Designing a nanobody against a bacterial DUF4313 domain-containing protein

Our target is a bacterial DUF4313 domain-containing protein, or possibly one domain of it: MKKHLEMESRFSGKVTLELEINSYMDNNRLYIGLVEVGGEYPEPFADLTVNISAPCPDYCGYVDTNNCPELEGFIEKHGLGEFTGLMGGSGFCSYPLYLFNPEKLREAAPEDMELFERTVMGITPERQKEERRAL

Our starting binder is this nanobody: QLQLVETGGGLVKPGGSLRLSCVVSGFTVSDDFMAWVRQAPGKELEWVSSILSKFGLTYYEDSVKGRFTISTDNAKNTLYLQMSSLKPEDTAVYYCARYSFDYSDNPFDHWGQGTQVTVSS

Predicted starting complex, target first:
């Protein structure tokens, strides 16, 4: 059962979101999407992460602040992650690299996160306490 | 002027241990994403380990997990690689490097001259 997370959007007011957690097909990096709930049916709201070529350690992601500046506030409000202080470049844009909290992601989208960790990161229950290989 | 200087390499018997050091100047190790990379004779560069020390995050290539430990001494602005249970296949020149976040063509923007590690009977 996914957790409902509130966000204040400049254009939509208060919205109720769920996390969609998956991987990018080309490099298996962490994907986090936002789905708006509470209406007749769920609707895509925004991508929280963006897939750029700069280095991205396990459980990190670049946040798509160019399309949705409110995302940093949303991440911090719900304790989903912490800004690393590092910015990655892609073209003329710069994106903040966040370290996401795996426990908070599992709380918010337990089935998505279990599948991601099991299939993409090769993490079994016995290995979930071990550090993951970077790049 | 950015500088990375590796030391601590040498000749060691299989099963032995070495600690590599990388003294950094011109930037703060604890603020960056750092790596150890190695190159065996006639082989391509191979990533070994990485650290984002500000958050206590460490990463290891599968063949070195449980044998190598990456760490920093932030007061000395120094990166370490503690190697144990060394095998002949660990023989290589070891480089310390900093990840580049501005351009994707080269994953590292700075590294040192390297230090030779030789594991031989």
């Amino acid at each position: 059962m996914k957790k409902h997370l509130e966000m204040e959007s400049r254009f939509s007011g208060k919205v109720t979101l769920e996390l969609e957690i998956n991987s990018y097909m080309d490099n298996n990096r962490l994907y986090i999407g936002l789905v708006e709930v509470g209406g007749e049916y769920p609707e895509p709201f925004a991508d929280l992460t963006v897939n750029i070529s700069a280095p991205c350690p396990d459980y990190c992601g670049y946040v798509d602040t160019n399309n949705c500046p409110e995302l940093e506030g949303f991440i911090e409000k719900h304790g989903l992650g912490e800004f690393t202080g590092l910015m990655g470049g892609s073209g003329f844009c710069s994106y903040p690299l966040y370290l996401f909290n795996p426990e908070k992601l599992r709380e918010a989208a337990p089935e998505d996160m279990e599948l991601f960790e099991r299939t993409v990161m090769g993490i079994t229950p016995e290995r979930q306490k071990e550090e993951r290989r970077a790049l | 002027q950015l500088q990375l200087v590796e030391t601590g390499g040498g000749l060691v018997k299989p099963g032995g241990s070495l600690r590599l050091s990388c003294v950094v100047s011109g930037f703060t190790v604890s603020d960056d994403f750092m790596a150890w990379v190695r190159q065996a004779p006639g082989k391509e560069l191979e990533w070994v380990s990485s650290i984002l020390s500000k958050f206590g995050l460490t990463y290891y290539e599968d063949s070195v997990k449980g044998r190598f430990t990456i760490s920093t001494d932030n007061a000395k602005n120094t990166l370490y690689l503690q190697m144990s249970s060394l095998k002949p296949e660990d023989t290589a020149v070891y480089y310390c490097a900093r990840y580049s976040f501005d351009y994707s063509d080269n994953p590292f923007d700075h590294w040192g001259q390297g230090t030779q590690v030789t594991v031989s009977s």

Numbering runs sequentially along each chain and follows no antibody scheme. Every structure here is computed, and every change in binding reflects how a prediction model rates the interface, with nothing measured.

The site combines a target loop carrying Pro55, Pro57 and Asp58 with strands carrying Leu86, Gly89 and Leu99. The nanobody uses all three binding loops. In CDR1, Phe33 lies against both prolines. In CDR2, Tyr59 meets target Pro57 and Asp58, while Phe55 and Leu57 cover target Leu99. In CDR3, Tyr99 and Phe101 share target Pro55. Each round mutates the incumbent, our best design so far, and is judged against it.

We begin with Phe101→Leu and Pro107→Asn in CDR3, and the pair is disfavored by the calculation. Binder Phe101 rests on target Pro55 and Leu86 and makes a backbone-to-backbone hydrogen bond with Gly89, whereas binder Pro107 only grazes Pro55. The variant cannot be placed reliably, so we cannot say which contacts survive.

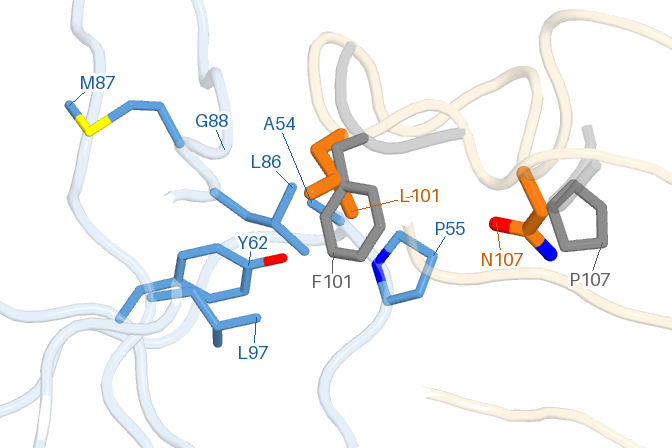
Phe101→Leu and Pro107→Asn, with old side chains gray, new ones orange, and target residues, including Pro55 and Leu86, blue. Dashes in these pictures mark polar contacts in a single prediction; the text goes by what most predictions agree on, which may be fewer bonds.

Round two combines Asp32→Trp with Phe101→Gln, and the predicted effect is strongly negative. Binder Asp32, in CDR1, just brushes target Leu86. No dependable pose emerges. A polar glutamine may be a poor partner for target Pro55 and Leu86, or the tryptophan may crowd the edge of that patch.

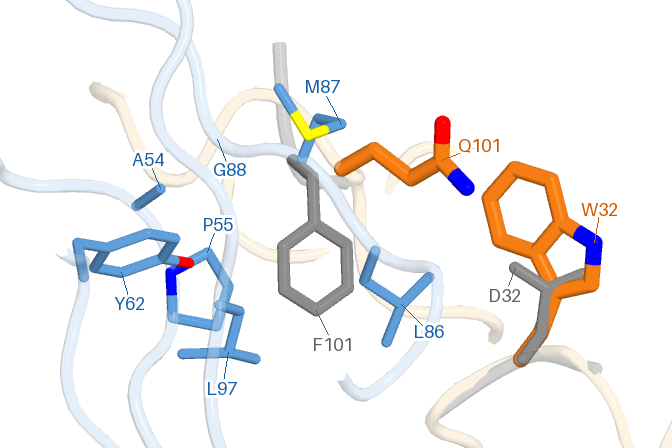
Asp32→Trp and Phe101→Gln, overlaid on the earlier pose near target Pro55 and Leu86.

With Phe33→Leu and Tyr103→Asp, round three comes out ahead in the prediction. The binder shifts, and its smaller Leu33 keeps target Pro57 while releasing Pro55. In CDR3, Tyr103 has no stable partner, but Asp103 sits against target Ser90 and hydrogen-bonds to the backbone of Gly91. A short carboxylate suits an exposed backbone amide, which may explain the gain, although either mutation could contribute. Both enter the incumbent.

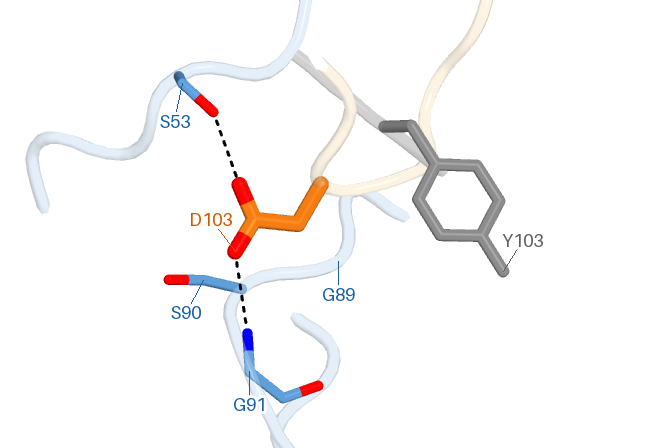
Tyr103→Asp beside target Ser53, Gly89, Ser90 and Gly91.

Next come Leu57→Glu and Asn106→Asp, which together are predicted to improve binding. The pose moves again. Binder Glu57 retains the leucine's contact with target Leu99 and adds a salt bridge to target Arg132, plausibly because glutamate offers both a greasy stem and a charged tip. Binder position 106, in CDR3, makes no consistent contact before or after. We carry both forward.

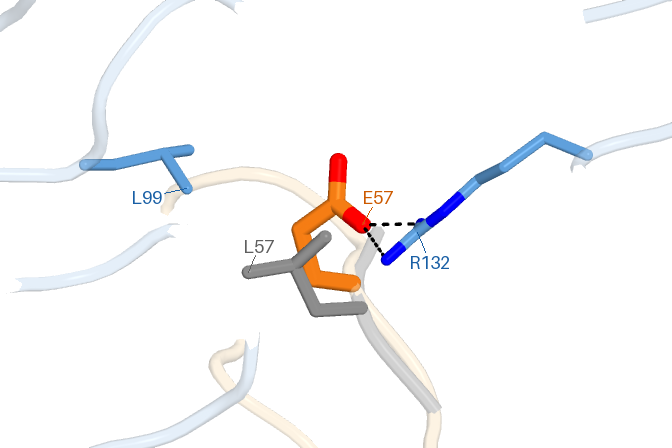
Leu57→Glu with target Leu99 and Arg132.

In round five, Leu33→Val and Asp103→His are predicted to be very damaging. The model finds no convincing placement. Valine may be too short to reach target Pro57 as leucine does, and the bulkier histidine may not reproduce the aspartate's bond to target Gly91.

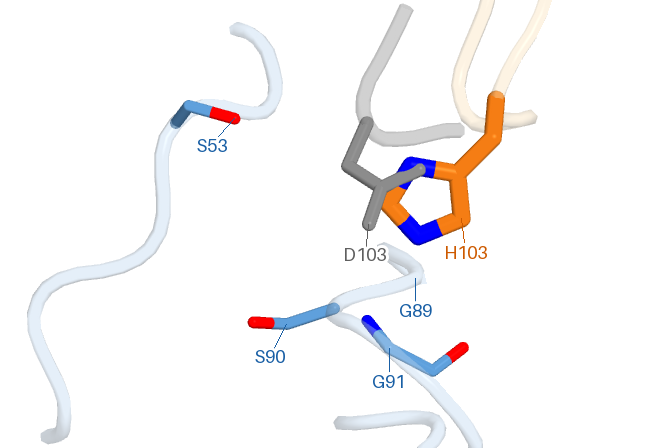
Asp103→His, superimposed on the earlier pose beside target Ser90 and Gly91.

Tyr59→Arg and Phe101→Val follow, and they come out far behind in the prediction. Two binder rings disappear at once, one from target Pro57 and Asp58, the other from Pro55 and Leu86. Aromatic faces pack well against proline, so their loss is a reasonable suspect, but the new geometry is uncertain.

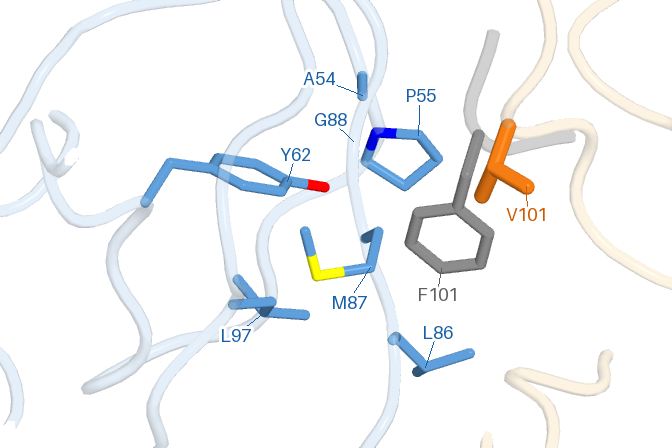
Phe101→Val, laid over the earlier pose near target Pro55 and Leu86.

Round seven brings Tyr99→Phe and Asp103→Gln, a pair heavily disfavored by the calculation. The binder's ring against target Pro55 loses only a hydroxyl, while its residue beside target Ser90 and Gly91 becomes longer and neutral. These sound like modest changes, yet they leave no trustworthy pose, and we cannot separate their effects.

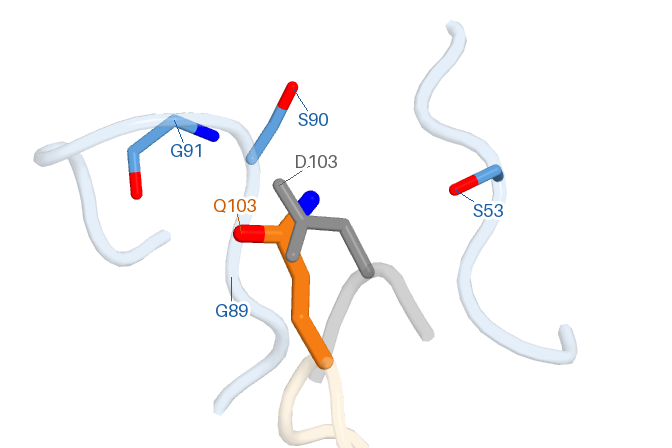
Asp103→Gln near target Gly89, Ser90 and Gly91.

For Asp32→Asn and Ser53→Gly, in round eight, the predicted effect is positive. Their own contacts do not explain it: binder position 32 still skims target Leu86, and position 53, in CDR2, still lacks a regular partner. Elsewhere, however, binder Lys54 now meets target Thr84 and hydrogen-bonds to the backbone of Phe83, while binder Tyr59 bonds to the backbone of target Asp58. Perhaps the flexible glycine lets CDR2 settle closer. This becomes the incumbent.

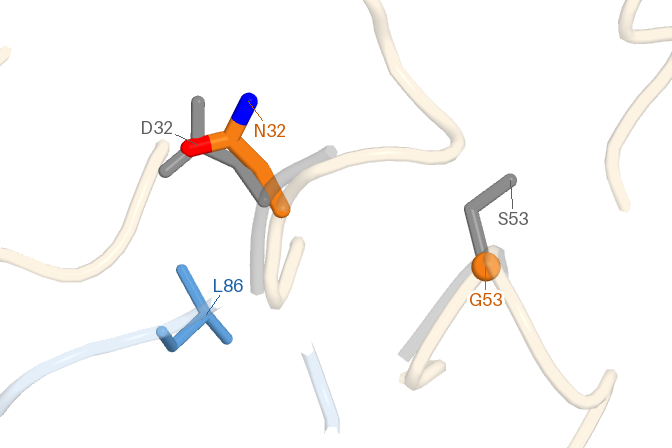
Asp32→Asn and Ser53→Gly, shown with target Leu86.

Round nine makes Thr58→Asn and Tyr59→Leu in CDR2, and is predicted to impair binding severely. Binder position 58 has no lasting contact in either form. Leu59 still touches target Pro57 and Asp58, but the hydrogen bond to Asp58 is gone, as are binder Lys54's contacts with target Phe83 and Thr84. This suggests that hydrophobic contact alone cannot replace the tyrosine, though Asn58 may also disturb the loop.

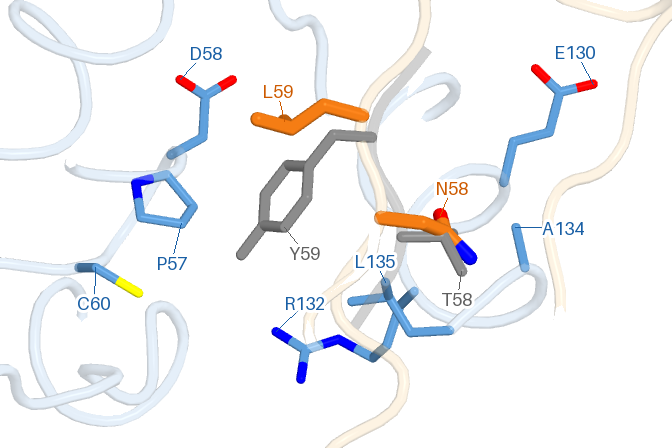
Thr58→Asn and Tyr59→Leu near target Pro57, Asp58 and Cys60.

Leu52→Phe and Tyr99→Thr, in round ten, come out behind in the prediction. In CDR2, Leu52 lies on target Thr84 and Leu99; phenylalanine keeps Thr84 but trades Leu99 for Pro57 and Leu86. Binder Thr99 holds target Pro55 but lacks the tyrosine's reach to Leu135. Binder Lys54 moves its hydrogen bond from target Phe83 to Thr84, and binder Tyr59 loses its bond to target Asp58. Binder Phe101 gains target Leu97, apparently without making up the difference.

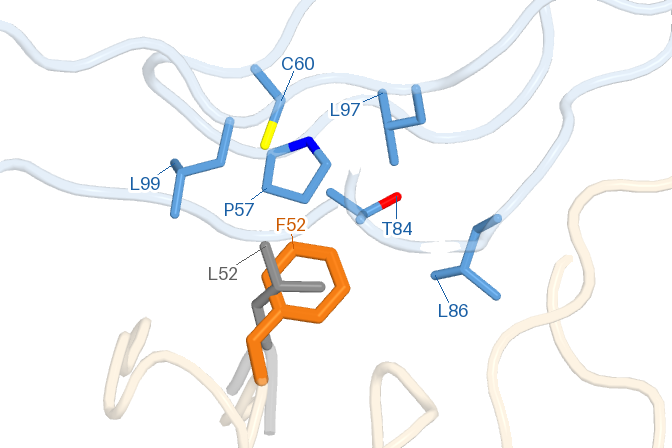
Leu52→Phe among target Pro57, Thr84, Leu86 and Leu99.

Round eleven pairs Tyr59→His with Phe101→Ser, and the predicted effect is sharply negative. Without a reliable pose, we can only infer that serine leaves target Pro55 and Leu86 poorly covered, and that histidine falls short of the tyrosine's bond to target Asp58.

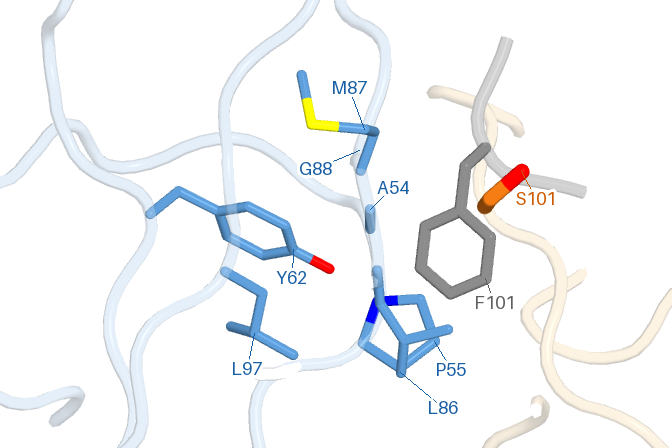
Phe101→Ser near target Pro55, Tyr62 and Leu86.

Now Leu52→Phe returns with Asp103→Val, and the combination is strongly disfavored by the calculation. Its placement is unresolved. Valine's side chain cannot hydrogen-bond to target Gly91, and phenylalanine may fit less neatly than leucine by target Thr84 and Leu99. Both Phe52 variants trail, but each carries a second mutation.

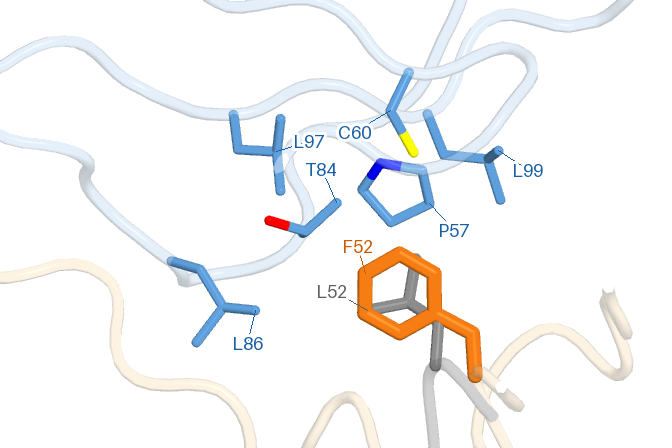
Leu52→Phe with target Cys60, Thr84, Leu86 and Leu99.

In round thirteen, Tyr59→Phe and Phe101→Pro are predicted to be highly damaging. The model settles on no clear arrangement. Phenylalanine lacks the hydroxyl that probably bonds to target Asp58. Proline removes a backbone NH and constrains CDR3, which could break its pairing with target Gly89.

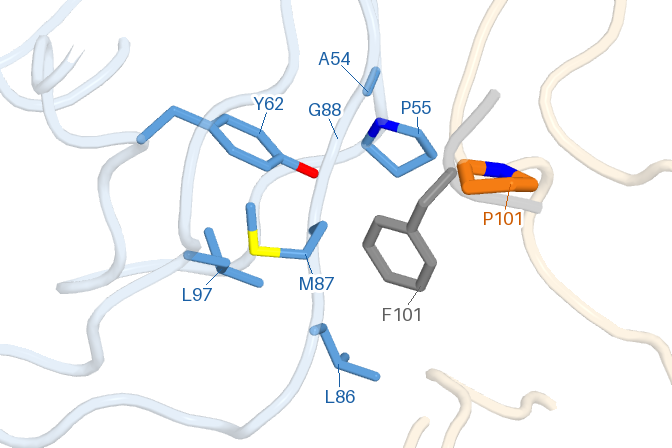
Phe101→Pro beside target Pro55, Leu86, Met87 and Gly88.

Leu33→Tyr and Pro107→Val put round fourteen far behind in the prediction. Binder Leu33 leans on target Pro57, while Pro107 is at the fringe of target Pro55. Tyrosine might be too large here, or the binder's proline might help shape CDR3; the modelled complex is too uncertain to tell us.

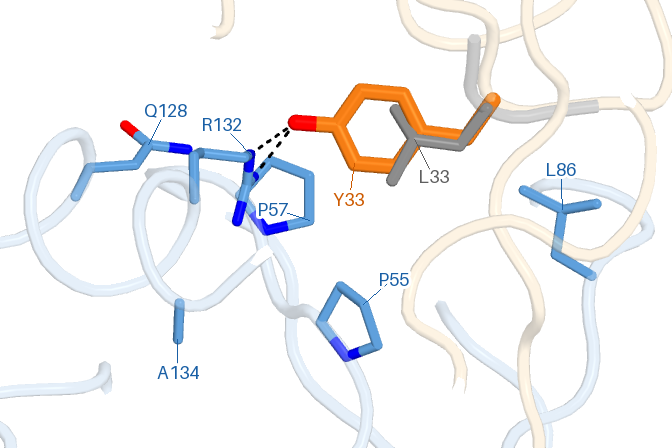
Leu33→Tyr near target Pro55, Pro57 and Leu86.

Round fifteen introduces Leu52→Glu and Ser100→Gln, which are predicted to impair binding greatly. Binder Ser100, in CDR3, hardly reaches target Pro55. There is no credible new pose, but burying a charge where leucine meets target Thr84 and Leu99 would probably be costly.

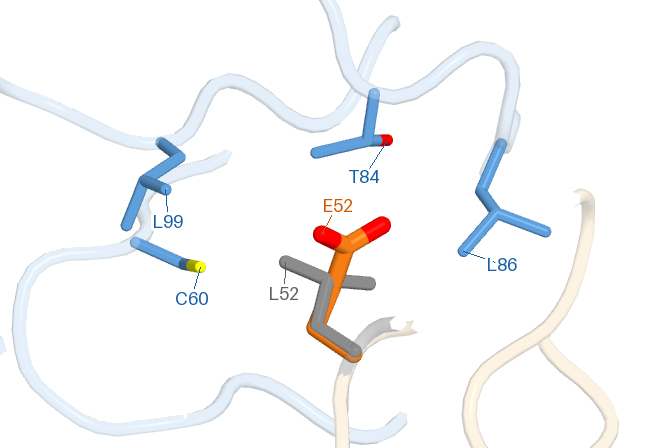
Leu52→Glu, overlaid on the earlier pose by target Thr84 and Leu99.

With Leu33→Phe and Phe101→Leu, round sixteen is disfavored by the calculation. The contacts offer no explanation: binder Phe33 still meets target Pro57, and Leu101 keeps target Pro55, Leu86 and the backbone bond to Gly89. The difference may lie in how closely the surfaces fit.

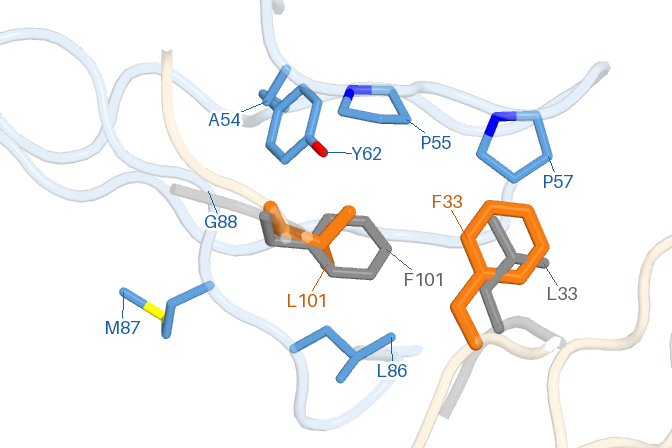
Leu33→Phe and Phe101→Leu with target Pro55, Pro57 and Leu86.

Round seventeen tries Tyr99→Glu and Asp102→Phe in CDR3, with a large negative predicted effect. Binder Tyr99 spans target Pro55 and Leu135, while Asp102 only glances off target Ala54 and Gly89. The variant's position is doubtful. A carboxylate seems ill suited to the tyrosine's nonpolar partners, and the added ring may also interfere.

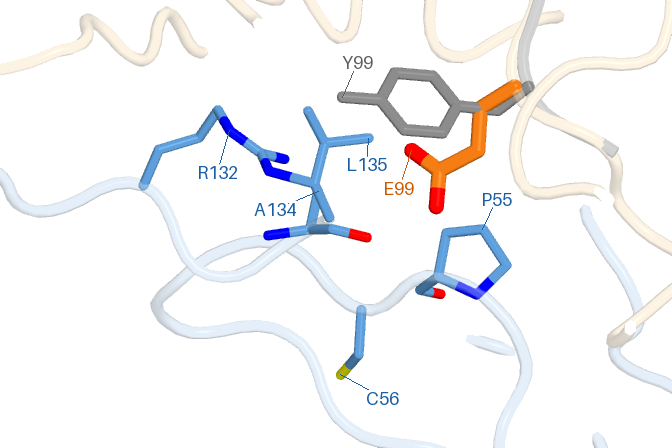
Tyr99→Glu, superimposed on the earlier pose near target Pro55 and Leu135.

The best design overall is therefore the incumbent from round eight: QLQLVETGGGLVKPGGSLRLSCVVSGFTVSDNLMAWVRQAPGKELEWVSSILGKFGETYYEDSVKGRFTISTDNAKNTLYLQMSSLKPEDTAVYYCARYSFDDSDDPFDHWGQGTQVTVSS

It carries Asp32→Asn, Phe33→Leu, Ser53→Gly, Leu57→Glu, Tyr103→Asp and Asn106→Asp. It comes out far ahead of the start in the prediction, with a confidently modelled interface.

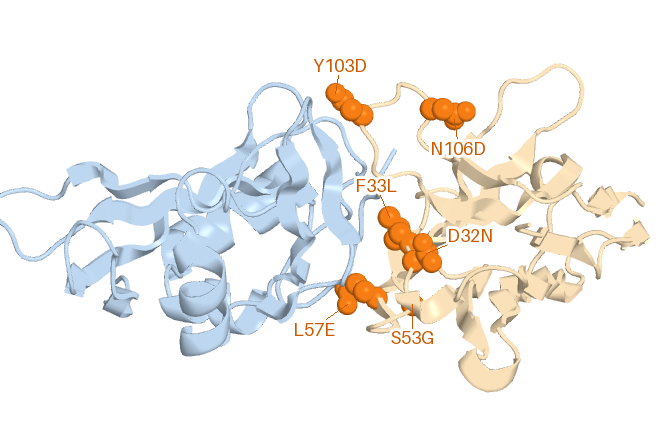
The final complex, with the target pale blue, the binder pale orange, and side chains that differ from the start as orange spheres.

So what does this target want? Since the mutations always come in pairs, preferences at single positions remain inferences. The predictions favor aromatic cover for the target's proline-bearing loop: binder Phe101 on Pro55 and Leu86, binder Tyr99 on Pro55 and Leu135, and binder Tyr59 on Pro57. They favor medium-sized leucines at binder positions 33 and 52, with the unvaried Phe55 joining Leu52 over target Thr84 and Leu99.

Around that core, they favor hydrogen bonds to the target's backbone, running from binder Lys54 to Phe83, Tyr59 to Asp58, Phe101 to Gly89, and a short, acidic Asp103 to Gly91. Glycine at binder position 53 may help the CDR2 bonds form. Binder Glu57 also appears suitable against target Leu99, although its salt bridge to Arg132 is not among the final contacts.

The calculation disfavors designs that give up those aromatic rings or tyrosine hydroxyls, replace Asp103, or put extra bulk or charge at binder position 52. What it favors is a closely fitting nonpolar center, edged with polar groups that reach the target's backbone.